Designing a minibinder against a HepT-like domain-containing protein

The target was a HepT-like domain-containing protein from Cyanophyceae, possibly a single domain of it.

Target sequence: MKIVLDQIDSIPEIASSPALASYINDFYKGCERISEVVAVTLDESLPQGKNWHQLLLNQVANTGDDRPPLWSQSLFLELDQYRKFRHLVLHTYSVDLDAKRVQELAYNLEPVFLKIKEDIVIFNAWLADASFQE

Starting binder: QIKSAEELKEEIKKMRKMLEKLLELVEELGEGMSSSSLKKLKFRLELMLALVELESPLMEALEAIRENQ

The two are predicted to dock like this:
Amino acid sequence: MKIVLDQIDSIPEIASSPALASYINDFYKGCERISEVVAVTLDESLPQGKNWHQLLLNQVANTGDDRPPLWSQSLFLELDQYRKFRHLVLHTYSVDLDAKRVQELAYNLEPVFLKIKEDIVIFNAWLADASFQE
Amino acid sequence: QIKSAEELKEEIKKMRKMLEKLLELVEELGEGMSSSSLKKLKFRLELMLALVELESPLMEALEAIRENQ
Repeated sequence: MKIVLDQIDSIPEIASSPALASYINDFYKGCERISEVVAVTLDESLPQGKNWHQLLLNQVANTGDDRPPLWSQSLFLELDQYRKFRHLVLHTYSVDLDAKRVQELAYNLEPVFLKIKEDIVIFNAWLADASFQE
Repeated sequence: QIKSAEELKEEIKKMRKMLEKLLELVEELGEGMSSSSLKKLKFRLELMLALVELESPLMEALEAIRENQ
């Protein structure tokens, strides 16, 4: 079923932005959990330090020693926009969030989710044939 | 319409709970035994659980967009 977000209803810029920002944040946290599962299980290494969110996304989007990239390059670029937004939200404590940016990210959630599913399907196909070590 | 969204939320909750229970079982079976097949199964279950958990915030965001119309 296609999400009908395009032109049917407009989103009030100020009234909805903090709630939408919170849900966008929760969505990226879930994407990051997928990245963590791969990094822990296959790379046996998680990045540390202040920039660990960026380093984790970069890590799983690149080829590992014994694995393909988790995320396609096109999906990586989109996920990086959500990572940057989440960082901004954590450091902004007001309704000063850019309502246009919140709306853009929200409208793009379902297409991004479909790309995530496609990339996971490809990754699982590789995983099905992969030899697992200790 | 709204009925369908509520049904999807309930199915997501059921799937999440089932995957959590399966993961607990696999972890119990893996204790004291090193099996590449069990590790692979655990990993695949963890991936599925993490993917299913994305659907909740997606649904919440889409509902929030509609409610603020």

All structures and changes in binding described here were predicted by computer, and none was measured. The 69-residue starting design laid its second helix along a helical face of the target. At one end, binder Lys40 and Phe43 met the region around target Leu127. Midway, binder Leu54 and Leu58 sat against target Phe27 and Phe113, and at the far end binder Ile65 reached target Leu20 and Ala106. Every edit was made in the binder, and each mutant was compared with its parent, the best design so far.

1. The first edit was leucine 47 to methionine, where the leucine had touched target Val37. The mutant ranked lower. Methionine also reached target Ile34 and Val38, so the contacts did not explain the loss.

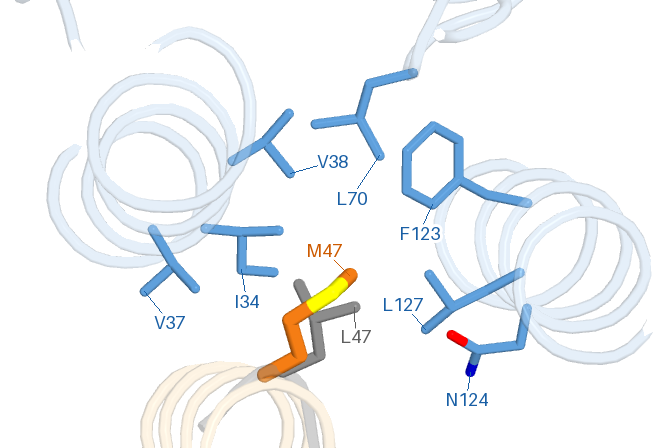
Leucine 47 to methionine near target Ile34, Val37 and Val38, with the old side chain gray, the new one orange and target residues blue. Each close-up shows one of several predicted models, with close polar atoms joined by dashes; the description keeps to bonds found in a majority of the models.

2. This mutant combined lysine 40 to leucine, leucine 54 to phenylalanine and leucine 62 to valine. Lys40 had hydrogen-bonded to the target backbone at Leu127, Ala128 and Ala130, Leu54 had nestled against target Phe27, Gly30 and Phe113, and Leu62 had no lasting contact. The modelled interface deteriorated sharply, and no reliable placement emerged. Lost hydrogen bonds or crowding by the ring could have been responsible.

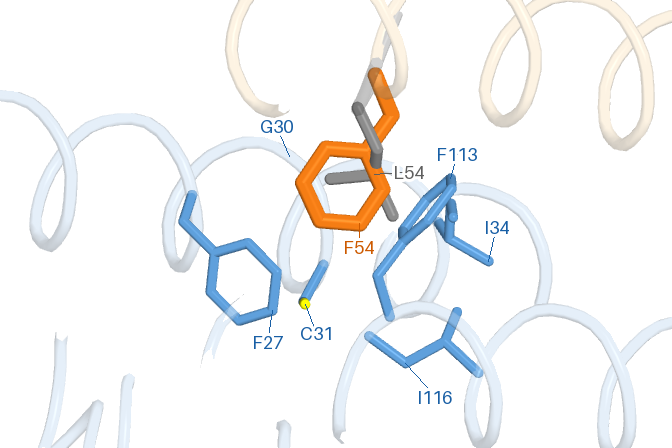
Leucine 54 to phenylalanine among target Phe27, Gly30, Cys31 and Phe113.

3. Serine 36 to alanine, lysine 40 to arginine and phenylalanine 43 to tryptophan altered three neighbours of target Phe132. Phe43 had also covered target Val37, Val38, Thr41, Leu42, Phe123 and Leu127. The mutant was predicted to bind worse. Arginine lacked the lysine's backbone bonds, and tryptophan kept only Thr41, Leu42 and Leu127, perhaps being too large to settle in.

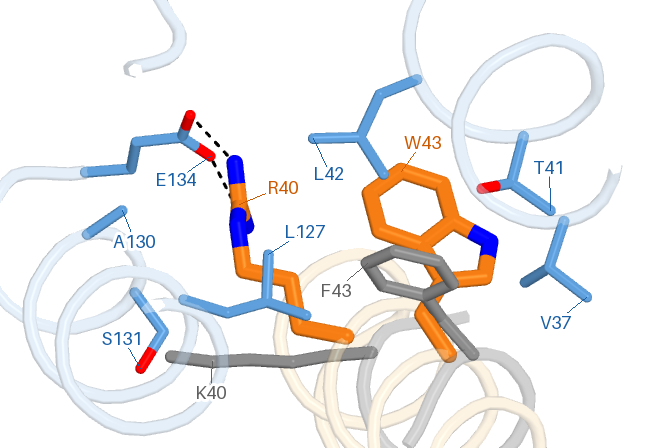
Phenylalanine 43 to tryptophan and lysine 40 to arginine near target Thr41, Leu42 and Leu127.

4. Lysine 40 to phenylalanine replaced the side chain bonded to the target backbone around Ala128. The edit was predicted to be harmful. The ring touched only target Leu127, and its inability to donate hydrogen bonds probably mattered.

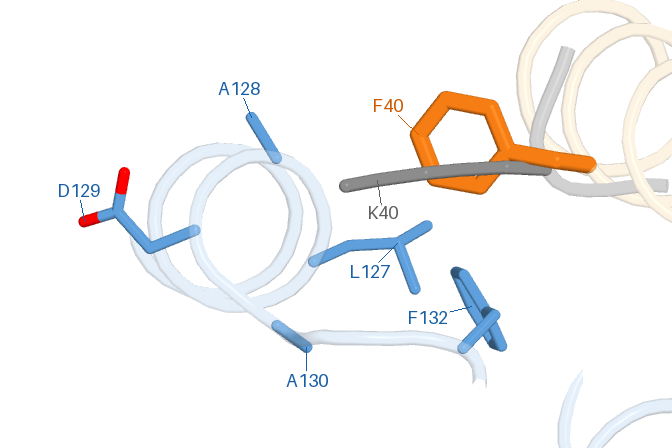
Lysine 40 to phenylalanine beside target Leu127, Ala128 and Ala130.

5. Lysine 39 to glutamate reversed the charge of a residue resting on target Phe132. The modelled interface deteriorated. Glutamate found no stable partner, and binder Lys40 lost its bonds to target Leu127 and Ala128. Repulsion from target Glu134 may have unsettled this end.

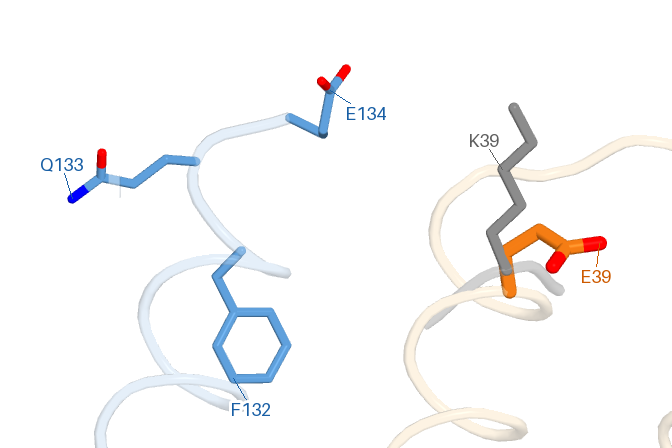
Lysine 39 to glutamate near target Phe132 and Glu134.

6. Four edits came together: serine 36 to isoleucine, glutamate 46 to arginine, alanine 61 to leucine and alanine 64 to arginine. On the target, the serine had touched Phe132, the glutamate Val37 and both alanines Tyr23. The mutant ranked far lower. Arg46 lost contact, although Leu61 added target Leu20, Ala106 and Leu109, and Arg64 hydrogen-bonded to Tyr23. The contacts alone did not account for so large a fall.

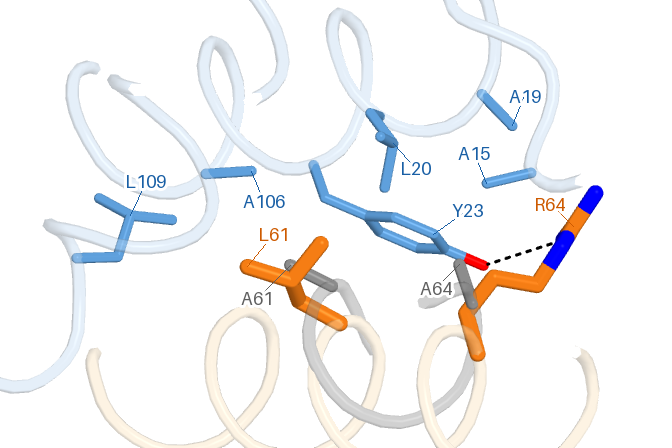
Alanine 61 to leucine and alanine 64 to arginine around target Leu20 and Tyr23.

7. Phenylalanine 43 to proline changed the residue covering the patch around target Val38 and Leu127. Predicted binding was worse. Proline reached only target Thr41 and Leu127, and binder Lys40 lost backbone bonds. It likely underfilled the patch and, lacking an amide hydrogen, disturbed the helix.

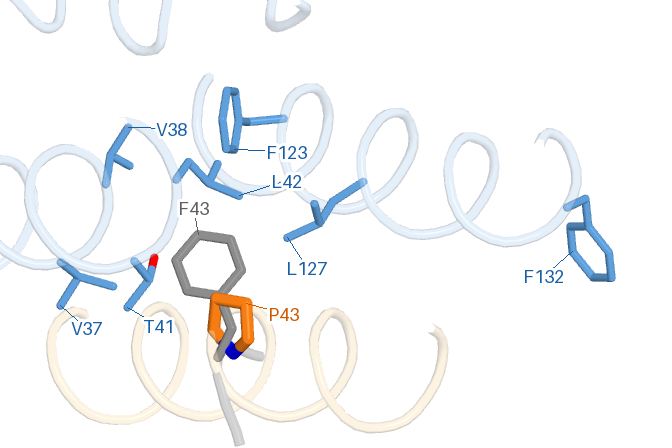
Phenylalanine 43 to proline facing target Val38, Thr41 and Leu127.

8. Lysine 40 to arginine came with leucine 47 to serine, alanine 61 to aspartate and glutamine 69 to histidine. The first three positions had touched target Leu127, Val37 and Tyr23 respectively, while Gln69 had no regular partner. The combination was predicted to be very harmful and could not be placed with confidence. Polar serine and aspartate on a hydrophobic face were plausible causes.

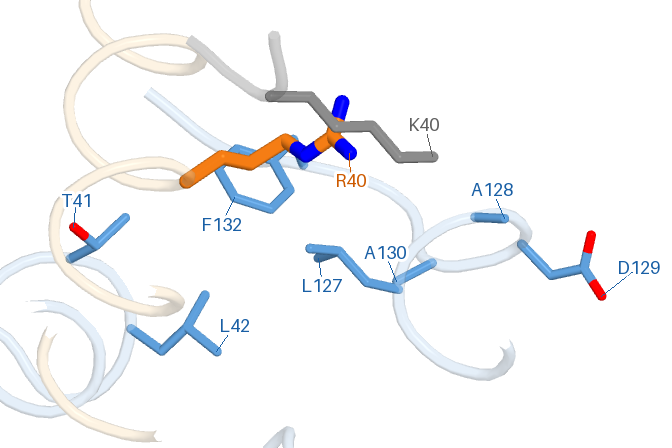
Lysine 40 to arginine near target Leu127 and Ala128, with the mutant overlaid on the parent's pose.

9. Isoleucine 65 to arginine altered the contact with target Leu20 and Ala106. This mutant was predicted to bind far worse, and its position became uncertain. That nonpolar site probably could not accommodate a long, charged side chain.

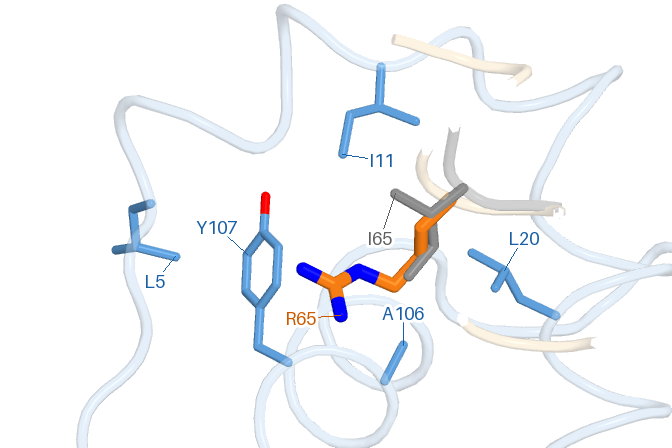
Isoleucine 65 to arginine near target Leu20, Ala106 and Tyr107.

10. Glutamate 55 to tyrosine replaced a residue lying against target Phe113. The modelled interface improved, and the mutant became the parent. Tyrosine kept that contact, and an aromatic ring presumably suited Phe113 better than a carboxylate had. Farther along, binder Asn68 met target Ile14, and binder Gln69 hydrogen-bonded to target Tyr107.

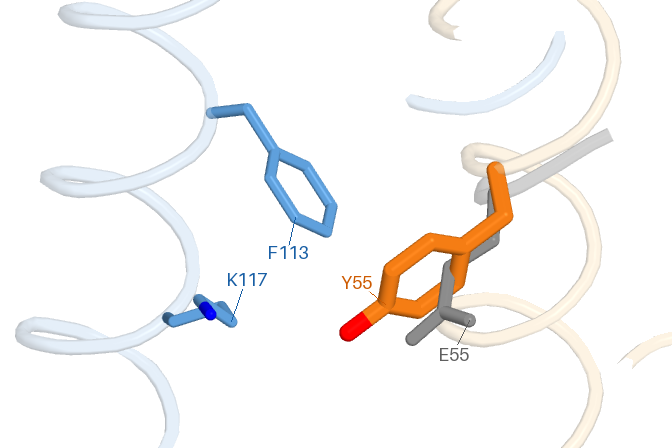
Glutamate 55 to tyrosine beside target Phe113 and Lys117.

11. The next mutant carried phenylalanine 43 to glutamine, glutamate 46 to lysine and glutamate 53 to tryptophan. Phe43 had filled its hydrophobic patch, whereas Glu46 only grazed target Val37 and Thr41, and Glu53 grazed target Arg33. The mutant ranked far lower, with no dependable arrangement. A polar group in the patch was a likely cause, though it was not tested alone.

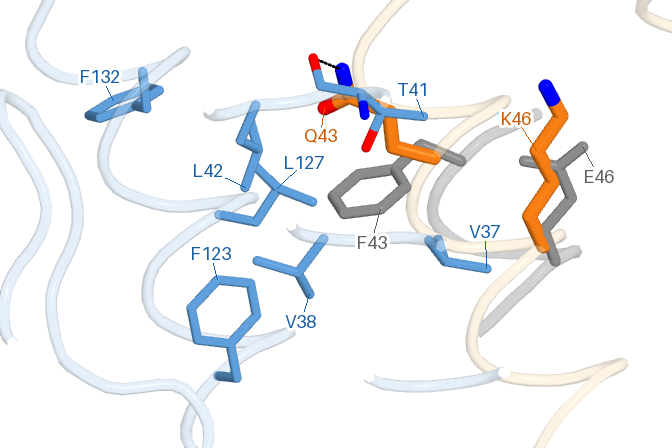
Phenylalanine 43 to glutamine and glutamate 46 to lysine near target Val37, Val38 and Thr41.

12. Lysine 40 to tyrosine exchanged the residue bonded to the backbone of target Leu127, Ala128 and Ala130. The modelled interface deteriorated greatly. Tyrosine lay on target Leu127 and Ser131 without those bonds, and binder Lys39 and Phe43 both lost target Phe132. In this parent, the lysine seemed to hold the target's tail in place.

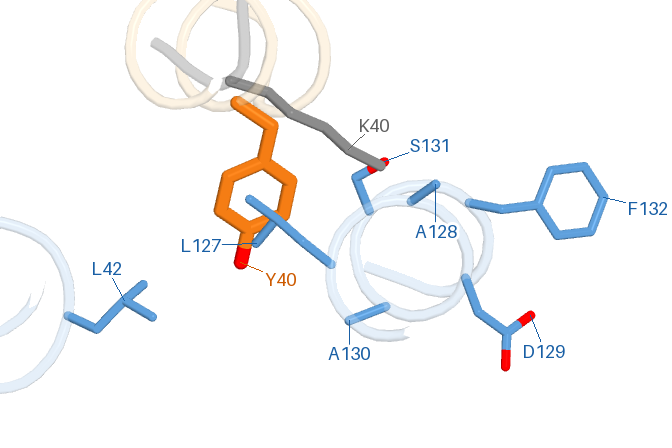
Lysine 40 to tyrosine beside target Leu127, Ser131 and Phe132.

13. Glutamate 6 to tryptophan accompanied leucine 54 to glutamate and alanine 64 to leucine. Glu6, on the first helix, had no consistent contact, Leu54 occupied the pocket by target Phe27 and Phe113, and Ala64 touched target Tyr23. Binding was predicted to be much worse, and no convincing pose was found. Burying a charge at position 54 was the most plausible explanation.

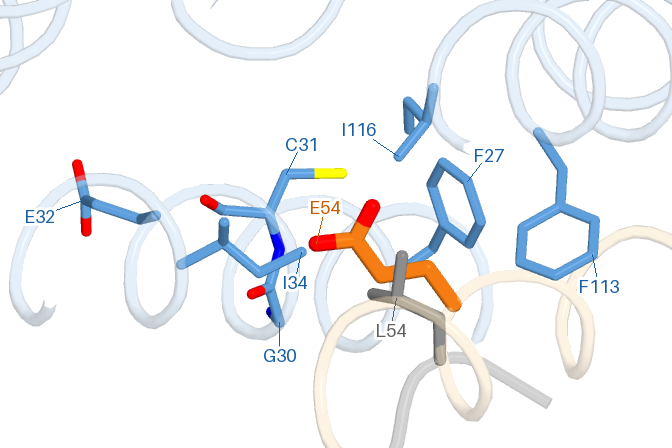
Leucine 54 to glutamate among target Phe27, Ile34 and Phe113, with the mutant overlaid on the parent's pose.

14. Serine 36 to arginine, phenylalanine 43 to leucine and alanine 50 to tyrosine were made together. Ser36 had brushed target Phe132 and Glu134, Phe43 had covered its patch, and Ala50 had touched target Ile34. The mutant ranked higher, and all three edits were carried forward. Arg36 formed a salt bridge with Glu134, Leu43 kept most of the patch, and Tyr50 hydrogen-bonded to target Arg33 while lying across Ile34 and Val37. These gains may have outweighed the loss of binder Lys40's bond to target Leu127, but no edit could be credited separately.

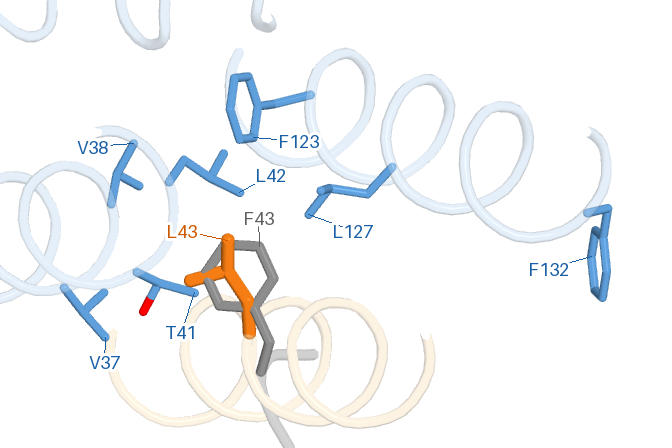
Phenylalanine 43 to leucine against target Val37, Val38, Leu42 and Leu127.

15. This mutant joined lysine 39 to histidine, leucine 43 to asparagine and leucine 51 to phenylalanine. On the target, the lysine had paired with Glu44, the first leucine had covered the Val38 patch, and the second had touched Phe113, Lys117 and Ile120. The edits were predicted to be severely harmful and left the pose unresolved. A lost salt bridge, a polar residue at 43 or crowding at 51 could each have contributed.

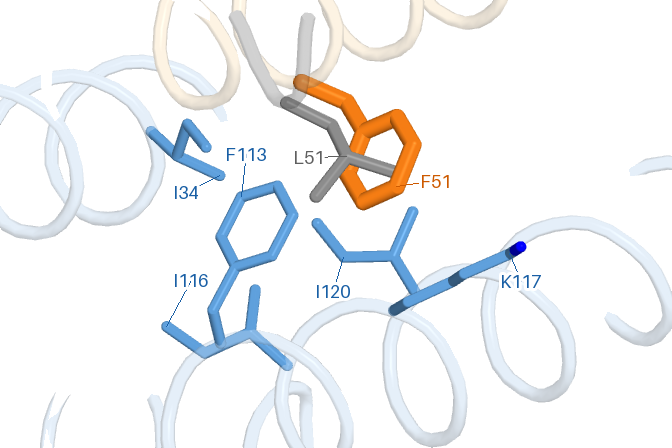
Leucine 51 to phenylalanine near target Phe113, Lys117 and Ile120.

16. Lysine 40 to tyrosine was combined with glutamate 46 to threonine, leucine 47 to isoleucine and isoleucine 65 to phenylalanine. Lys40 now met target Leu127 and Glu134, Glu46 touched target Val37, Leu47 target Val38 and Phe123, and Ile65 target Ala106. The mutant was predicted to bind better and became the parent. Tyr40 lay against target Leu42, Leu127, Ala130 and Ser131, and Thr46 kept Val37. Ile47 added target Ile34 and Ile120, while Phe65 added target Leu20, Gln103 and Tyr107. Unlike in mutant 12, the lysine had no backbone bonds left to lose, so tyrosine may have cost less, or broader packing by the other edits may have compensated.

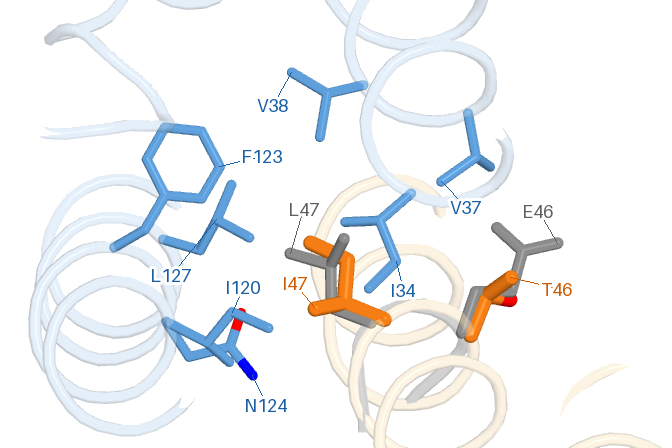
Leucine 47 to isoleucine and glutamate 46 to threonine near target Ile34, Val37 and Phe123.

17. Glutamate 60 to glutamine removed a charge next to target Tyr23. The edit was predicted to be harmless, ranking about level with the parent, which was retained. Glutamine made the same contact, suggesting that the charge mattered little.

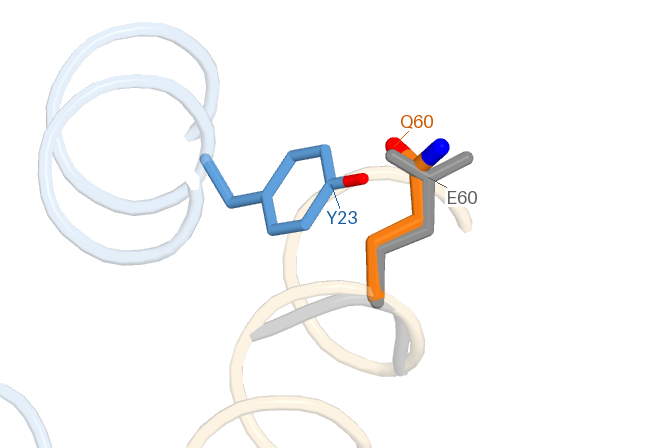
Glutamate 60 to glutamine beside target Tyr23.

The best design was mutant 16, which ranked far higher than the start and had a confidently predicted interface. It carried Arg36, Tyr40, Leu43, Thr46, Ile47, Tyr50, Tyr55 and Phe65.

Final binder: QIKSAEELKEEIKKMRKMLEKLLELVEELGEGMSSRSLKYLKLRLTIMLYLVELYSPLMEALEAFRENQ

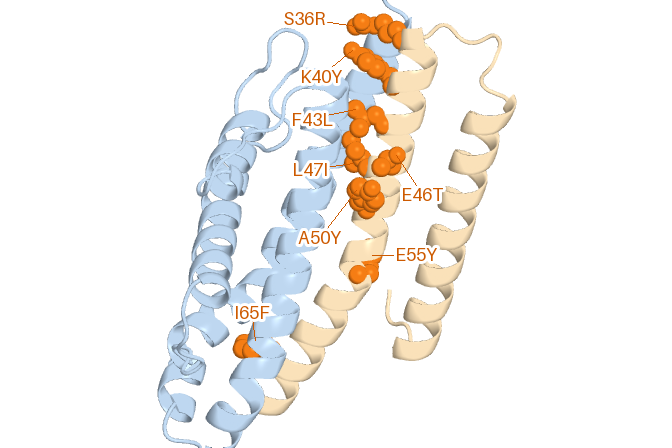
The final complex, with the target pale blue, the binder pale orange and side chains that differ from the start as orange spheres.

Overall, the predictions favored a helix with a long hydrophobic stripe. Binder positions 43 and 47 suited leucine and isoleucine near target Val38, leucines 51, 54 and 58 surrounded target Phe113, and position 65 suited a nonpolar side chain near target Ala106. Tyrosine at 55 was the only edit predicted to help on its own, while arginine at 36 and tyrosine at 50 added polar contacts as part of a group. Position 40 depended on context: lysine was favored while it bonded to the target backbone, and tyrosine was accepted only alongside other changes. The predictions disfavored arginine at 65, glutamate at 39, proline at 43 and methionine at 47. Less directly, the combined mutants argued against tryptophan at 43 and against polar or charged side chains at 43, 47 and 54.